Side-chain replacements in a minibinder against thioredoxin-dependent peroxiredoxin

Target, thioredoxin-dependent peroxiredoxin: MSVETDQPAPDFSMPTDGGGHVSLADLKGKTVVLYFYPKDDTSGCTKEAIAFKEALADFEAAGAVIVGVSKDPVTKHDKFKTKHDLPFTLASDADGDVCERYGVWTEKSMYGKTYMGIERTTVLIDGAGVVRRVWPKVKVAGHAEAVLEAVRGLD

Starting binder: DYIKEFLRLFFKAKRLAFKNADKDEIRRARAEFYRFSKKIPKKEKKSPEFQKIELEAIEDLADIQLD

Modelled complex:
């Protein structure tokens, strides 16, 4: 994992669902839950997004914003967000290198096929842009709760 | 045909996962998909469209959380 706690988070600037844009600079002053997921609308990615959705009010009460990142284009993010009524930002790294700079773009092997893909990872970034926690190789069950606990522990 | 059976097995596994079927039932359905996909002749897999669909199906079924 190339991203490390107590270090400045790697910069990012990405297009988002809804024709928007998000950058680390825009998010200064807020706690950022930056979660990387393999692909829109797969079973695990859907469960993860719904878990964050169900906890969103608690994250917002704790001063945090949630940004989901994948290599899907913004048009797929729009569909994924509408299909599941997701209330937080989905950012596209389809034409960028944010996943690479965060060290989450890896070679995978599934059913005898090899391909490049995102290692499910969550990075907690404080309002000063410093990495406070990294969850590599995330298992979805219980994850949103663990991240919320960590957000609350920042203060 | 091969594409019809490919899709049938994919959606069988995906539906079992969505309804939270028994984990072993899901594992068996996913294995059945994988075995069938490997049996499809290479000439049937040459099209870029099929290769994309196959990879997407493999990635989706691999993303099922069974723990």
């Amino acid at each position: 994992m190339s991203v490390e706690t107590d270090q400045p988070a790697p910069d990012f600037s990405m297009p988002t669902d809804g024709g928007g844009h998000v950058s680390l600079a825009d998010l200064k002053g807020k706690t950022v839950v930056l979660y990387f997921y393999p692909k829109d609308d797969t079973s695990g990615c859907t469960k993860e997004a719904i878990a964050f959705k169900e906890a969103l009010a608690d994250f917002e009460a704790a001063g945090a914003v949630i940004v989901g990142v994948s290599k899907d284009p913004v048009t797929k993010h729009d569909k994924f967000k509408t299909k599941h009524d997701l209330p937080f930002t989905l950012a596209s790294d389809a034409d960028g290198d944010v996943c690479e700079r965060y060290g989450v773009w890896t070679e995978k092997s599934m059913y005898g096929k090899t391909y490049m893909g995102i290692e499910r990872t969550t990075v907690l970034i404080d309002g000063a842009g410093v990495v406070r926690r990294v969850w590599p190789k995330v298992k979805v069950a219980g994850h949103a709760e663990a991240v919320l606990e960590a957000v609350r522990g920042l203060d | 045909d091969y594409i019809k059976e490919f899709l049938r097995l994919f959606f069988k596994a995906k539906r079992l996962a969505f309804k939270n079927a028994d984990k072993d039932e899901i594992r068996r359905a996913r294995a059945e998909f994988y075995r069938f996909s490997k049996k499809i002749p290479k000439k049937e897999k040459k099209s870029p469209e099929f290769q994309k669909i196959e990879l997407e199906a493999i990635e989706d079924l691999a993303d099922i959380q069974l723990d």

All structures and effects on binding came from a prediction model, and none was measured.

Trial 1. F18M/R30M was made in the starting binder, where F18 in helix 1 grazed target S43 and R30 in helix 2 had no steady contact. The binder ended up with better predicted binding and became the parent sequence. M18 packed against target D41, S43 and T46, M30 made no steady contact, and binder D60 gained a salt bridge to target K39. Flexible methionine may have fitted this patch better than a rigid ring.

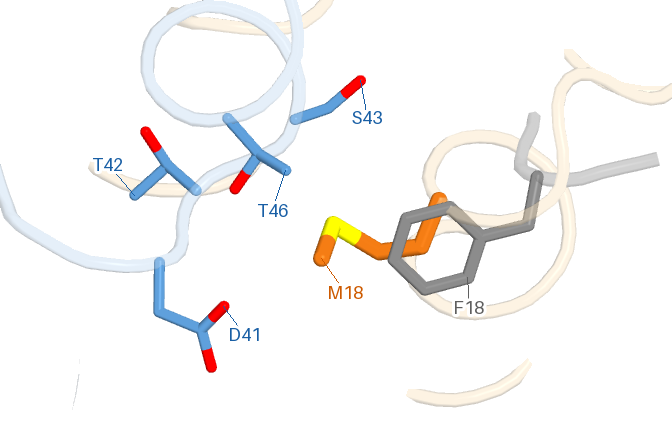
F18M beside target D41, T42, S43 and T46, with the old side chain gray, the new one orange and target residues blue. Each close-up shows one of several predicted models, with close polar atoms joined by dashes; the discussion ignores those that don't recur across predictions.

Trial 2. A62F/D63E changed two neighbors in helix 4. A62 packed against target M110, while D63 hydrogen-bonded to target T42 and the G44 and C45 backbone and formed a salt bridge with R120. The variant's predicted binding underperformed the parent sequence, which was kept. The model could not place it reliably. A ring at 62 might have crowded M110, or the longer acid might have disturbed the hydrogen bonds.

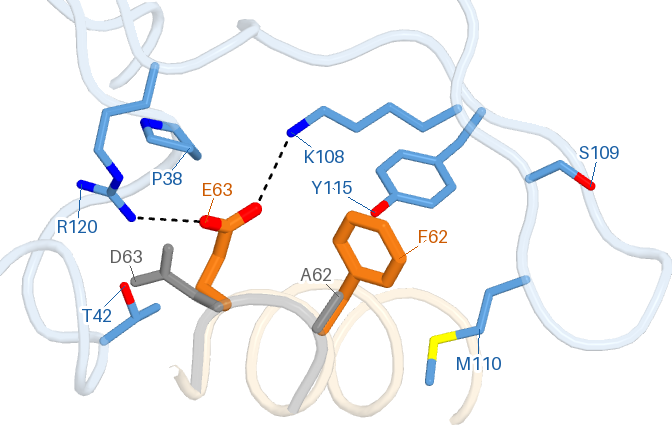
A62F/D63E near target T42, K108, M110 and R120.

Trial 3. M18Q/Q65M replaced the methionine lying on target D41, S43 and T46, and a tail glutamine that packed against target V140 and hydrogen-bonded to its backbone. Once both were in the sequence, predicted affinity was lower, and they were dropped. Q18 only brushed target D41 and K83. M65 packed against target G44 and V140, but its side chain could not supply the hydrogen bond. Either loss could have mattered.

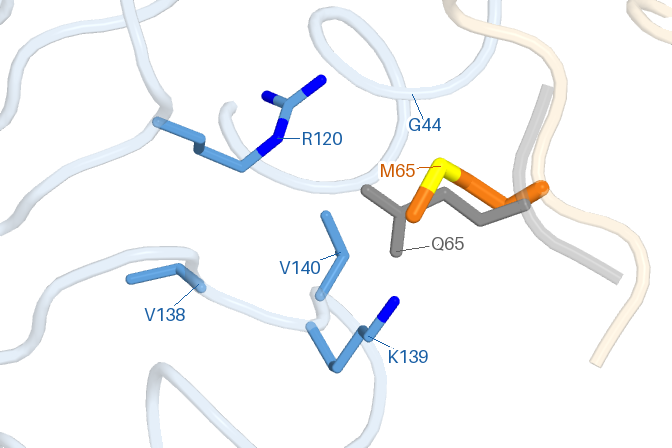
Q65M near target G44, V138, K139 and V140.

Trial 4. Y34R/E59Q altered Y34 in helix 2, which packed against and hydrogen-bonded to target Y111, and E59 in helix 4, which paired with target K39 and lay against Y115. The variant gained a great deal of predicted affinity and became the parent sequence. R34 and Q59 kept the packing without the polar links, and binder F33 now also met Y111. Closer seating of helix 2 may have helped, but the contacts did not explain so large a gain.

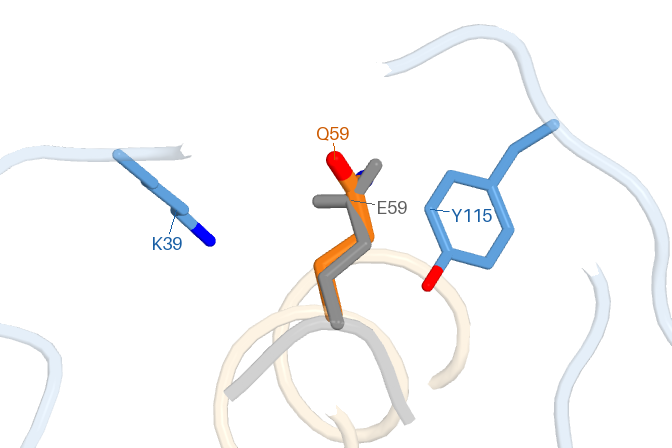
E59Q beside target K39 and Y115.

Trial 5. A17G/R28K changed A17 in helix 1, which lightly touched target S43 and K47, and R28 in helix 2, which had no steady contact. The model indicated essentially unaltered binding, and the parent sequence stayed. G17 made a backbone hydrogen bond to S43, and K28 remained off the interface. Glycine's cost to helix stability may have offset the new bond.

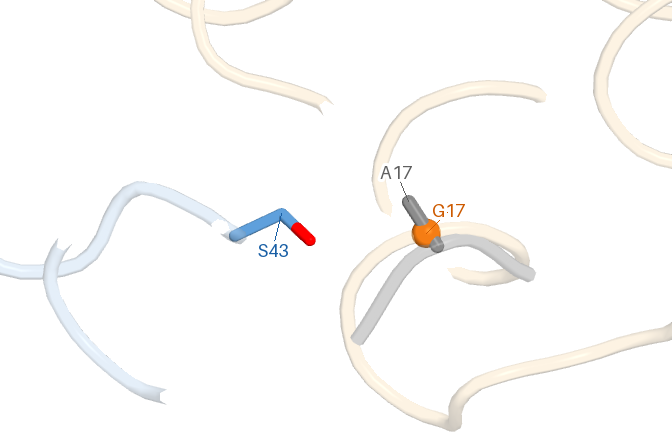
A17G beside target S43.

Trial 6. I58L/Q65A replaced I58 in helix 4, packed against target M110 and K113, and Q65, resting on target V140. With these included, the binder was predicted to underperform the parent sequence by a wide margin, and they were discarded. No trustworthy binding arrangement emerged. Leucine branches differently from isoleucine and might have fitted M110 poorly, while alanine offered little to reach V140.

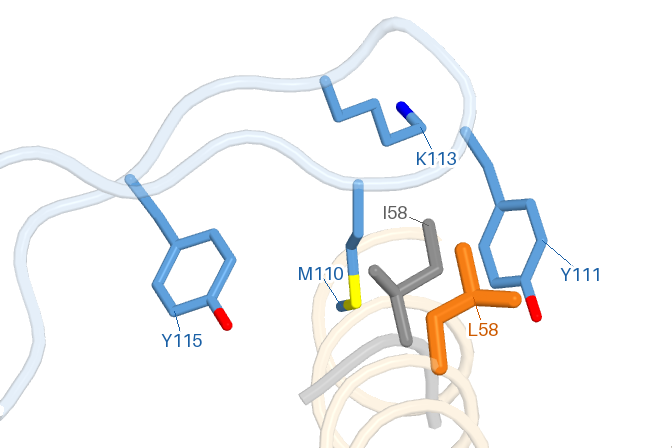
I58L among target M110, Y111, K113 and Y115.

Trial 7. M18S/D67S changed M18, packed against target S43 and T46, and the terminal D67, paired with target K139. The binder ended up with far worse predicted binding, so neither was kept. Its placement on the target became uncertain. Serine lacked both methionine's reach and aspartate's charge, so two separate contacts may have failed together.

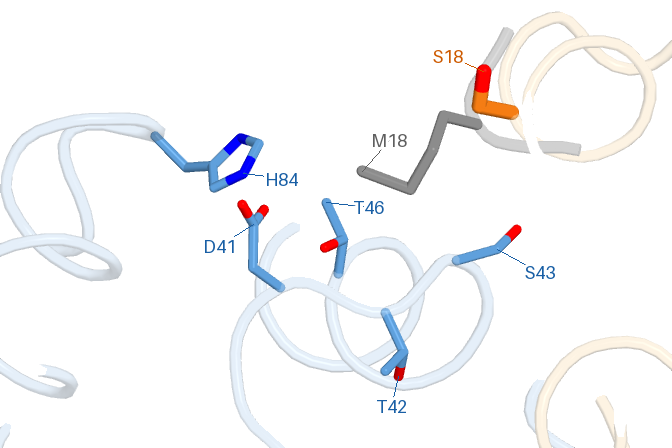
M18S near target D41, T42, S43 and T46.

Trial 8. M30A/A62I shortened M30, by now brushing target M110 and Y111, and enlarged A62, which sat against M110. The variant's modelled binding fell far below that of the parent sequence, which was retained. The model again found no dependable placement. Together with trial 2, this suggested little room at 62, although neither larger residue was tested alone.

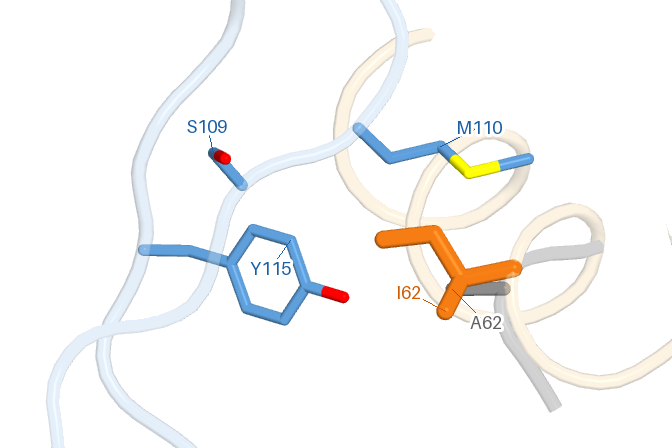
A62I near target S109, M110 and Y115, with the variant laid onto the parent sequence's pose.

Trial 9. I64E/D67E altered two tail residues: I64, in slight contact with target S43, and D67, salt-bridged to target K139. Once both were present, predicted affinity was much lower, and the pair was dropped. E64 hydrogen-bonded to S43, while E67 touched K139 without a salt bridge. The new bond may not have repaid the lost ion pair and the cost of another charge near binder D60 and D63.

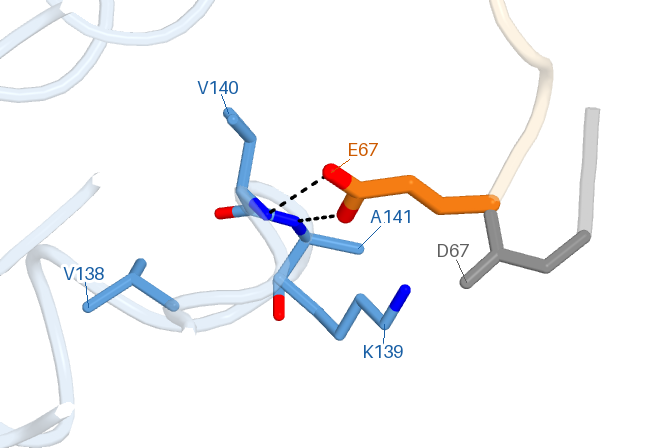
D67E beside target V138, K139, V140 and A141.

Trial 10. M18G/E56A removed the methionine contacting target S43 and T46 and a helix 4 glutamate paired with target K39. The variant lost much of its predicted affinity and was set aside. G18 had no steady contact, and A56 made only a backbone hydrogen bond to K39. Binder K14 also lost its hydrogen bond to the target D41 backbone, suggesting that helix 1 loosened without a side chain at 18.

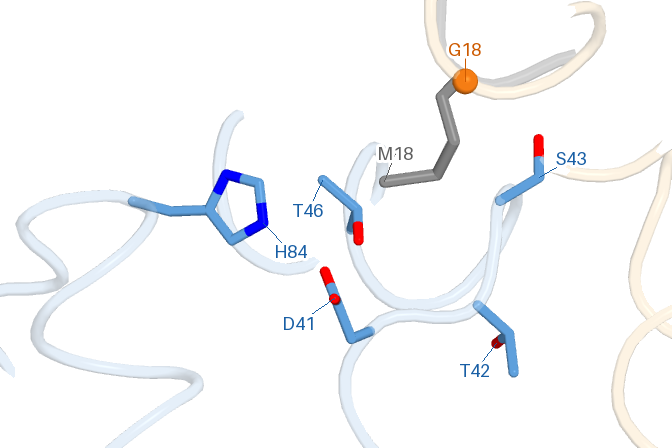
M18G near target D41, T42, S43 and T46.

Trial 11. A17H/L61M changed two residues with only glancing contacts, A17 to target S43 and K47, and L61 in helix 4 to target M110 and Y111. The model indicated severely impaired binding, and the parent sequence stood. H17 packed against S43 and K47, and M61 against Y111. However, binder D60 lost its salt bridge to target K39, and binder D63 its backbone-to-backbone bond with target G44. The added packing may have displaced helix 4 from more valuable contacts.

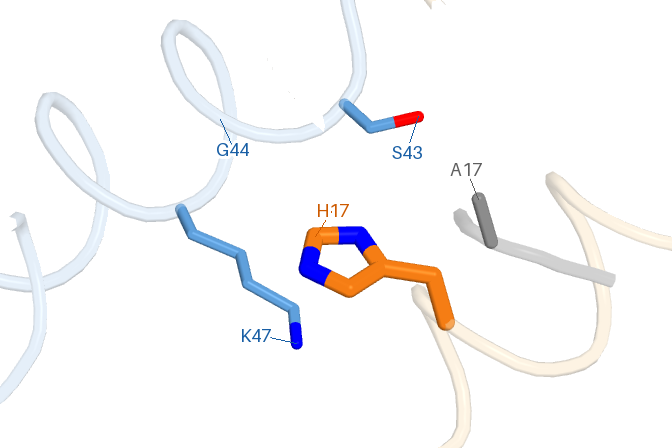
A17H beside target S43, G44 and K47.

Trial 12. M18F/M30R restored two starting residues, replacing M18 on target S43 and T46 and M30 at the edge of target M110 and Y111. With these included, the binder was expected to trail the parent sequence badly, so both methionines stayed. F18 merely grazed target H84, R30 hydrogen-bonded to Y111, and the salt bridge from binder D60 to target K39 disappeared. This mirrored trial 1 and again suggested that phenylalanine fitted the S43 patch poorly.

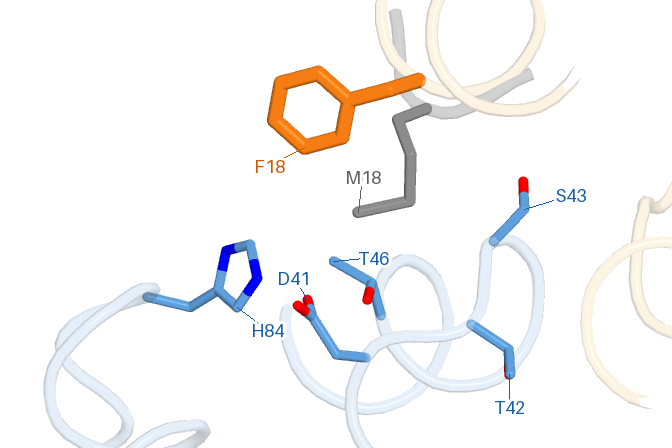
M18F near target D41, S43, T46 and H84.

Trial 13. F11K/E56V replaced F11 in helix 1, which had no steady target contact, and E56, salt-bridged to target K39. The binder ended up with better predicted binding, and this became the parent sequence. K11 stayed off the interface and V56 hardly touched K39. Binder M18 gained packing against target T42, while binder N20 lost a hydrogen bond to target K47. The salt bridge from 56 appeared dispensable, but the contacts gave no clear reason for the gain.

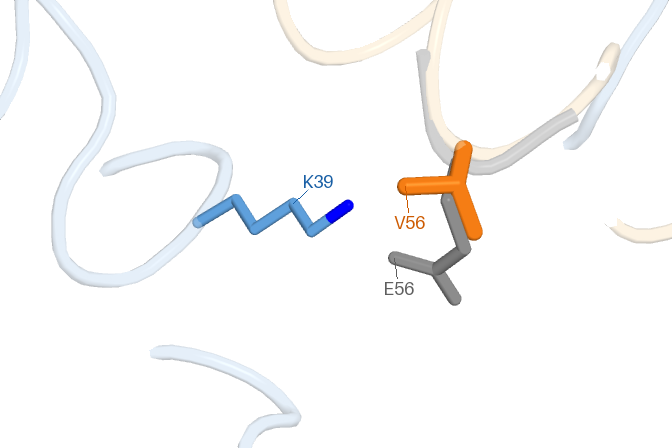
E56V beside target K39.

Trial 14. N20H/D63R changed loop residue N20, which skimmed target K47, and D63, which engaged target T42, G44, C45 and R120. The variant's predicted binding fell far short of the parent sequence, and it was discarded. It could not be positioned with confidence. Arginine probably clashed electrostatically with R120 and the backbone NH groups at the start of the target helix, both natural partners for a carboxylate.

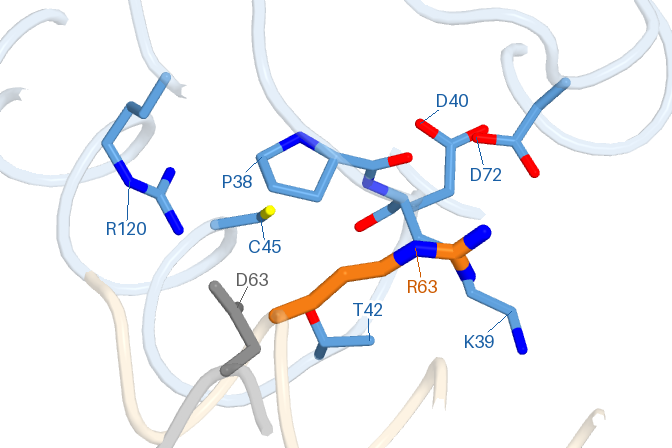
D63R near target T42, C45 and R120, with the variant laid onto the parent sequence's pose.

Trial 15. M18H/L55S replaced M18, now spanning target D41, T42, S43 and T46, and L55 in helix 4, packed against target Y115. Once both were in place, predicted affinity was lower, and the parent sequence remained. H18 kept most of the packing and hydrogen-bonded to the D41 backbone, while binder K14 lost its own bond there. S55 made no steady contact, so uncovering Y115 was a plausible cost.

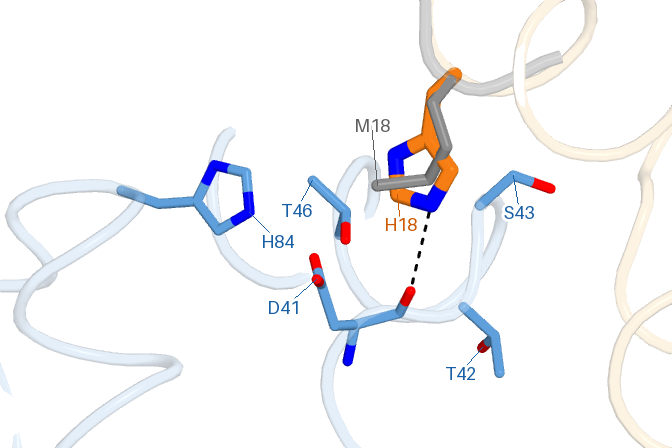
M18H beside target D41, T42, S43 and T46.

Trial 16. R34P/Q59M changed R34, lying against target Y111, and Q59, lying against target Y115. The variant lost considerable predicted affinity and was not kept. Both new residues touched the same tyrosines, but binder M18 lost contact with target D41 and T42, and binder D60 lost its salt bridge to target K39. Proline may have distorted helix 2 and shifted the binder, although a contribution from M59 could not be excluded.

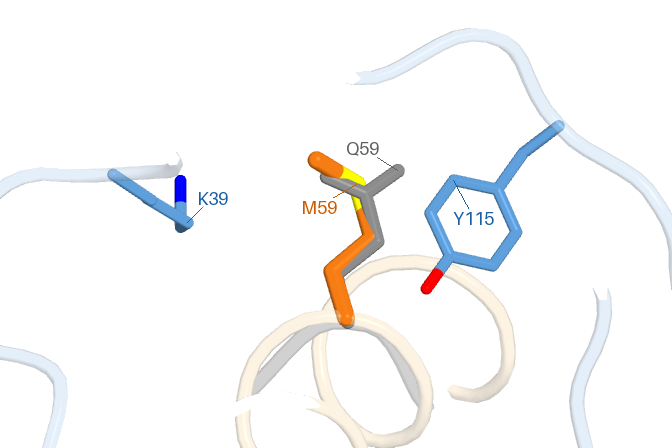
Q59M beside target K39 and Y115.

Trial 17. D63N/Q65W replaced the acid bound to target T42, G44, C45 and R120, and the glutamine hydrogen-bonded to the target V140 backbone. The model indicated greatly impaired binding, and both were dropped. No reliable complex was obtained. Asparagine kept aspartate's size but lacked the charge to pair with R120, and tryptophan may have been too bulky beside V140.

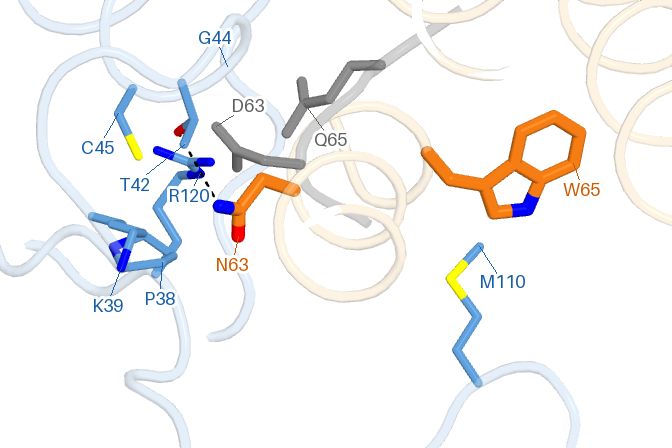
D63N/Q65W near target T42, G44, C45 and R120.

Trial 18. L7I/D63E changed L7 in helix 1, which had no steady target contact, and lengthened the acid held by target T42, G44, C45 and R120. With these included, the binder was predicted to outbind the parent sequence, and both were kept. I7 remained off the interface. E63 gave up the hydrogen bonds to T42 and C45 but kept the backbone link to G44, packed against target P38 and T42, and formed salt bridges with both K108 and R120. Binder I64 also settled against target S43. The longer reach probably helped, which made A62F the likelier problem in trial 2, although the surrounding sequence had since changed.

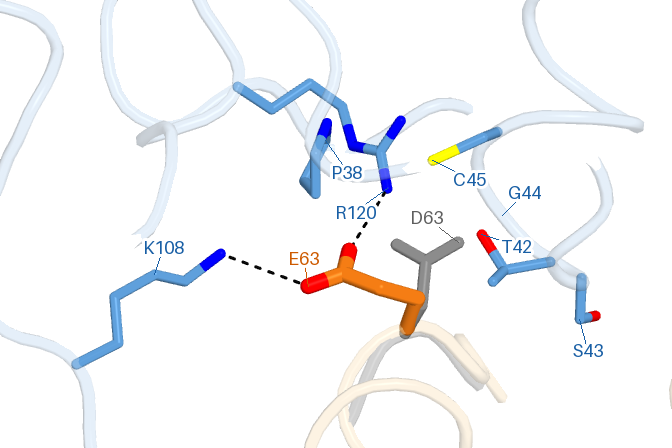
D63E among target P38, T42, G44, K108 and R120.

The best design overall came from trial 18 and carried L7I/F11K/F18M/R30M/Y34R/E56V/E59Q/D63E. Its interface was modelled with confidence, and its predicted binding was far better than that of the starting binder.

Final binder: DYIKEFIRLFKKAKRLAMKNADKDEIRRAMAEFRRFSKKIPKKEKKSPEFQKIELVAIQDLAEIQLD

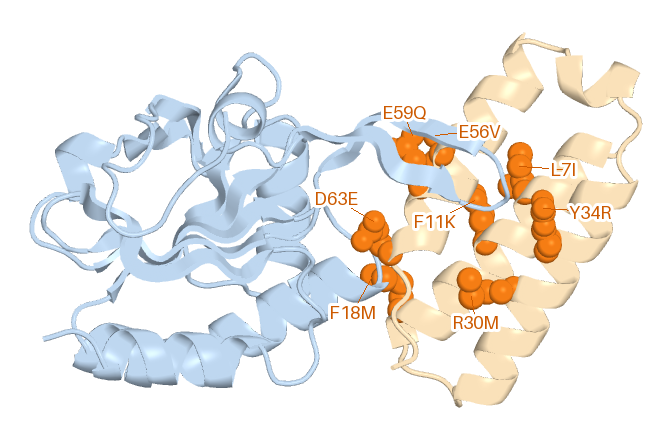
The final complex, with the target pale blue, the binder pale orange and side chains that differ from the start as orange spheres.

Because replacements came in pairs, preferences at single positions remained inferences. The predictions favored an acid at binder position 63, where glutamate reached target K108 and R120, supported by binder D60 pairing with target K39. Along helix 4, they favored nonpolar L55 and I58 and a small A62 over target Y115, K113 and M110, with binder E54 paired to K113 and Q59 resting on Y115. Binder F33 and R34 covered target Y111. Flexible methionine suited binder position 18, against target D41 to S43, with binder K14 bonding to the D41 backbone. In the tail, the predictions favored I64 against target S43 and a glutamine at 65 able to bond to the target V140 backbone.

The predictions disfavored variants with a neutral or positive residue at 63, bulk at 62, a tiny or aromatic residue at 18, proline at 34, or serine at 55. Added contacts did not pay when those of D60 and the acid at 63 were disturbed, whereas the salt bridges from 56 and 59 to target K39 appeared expendable.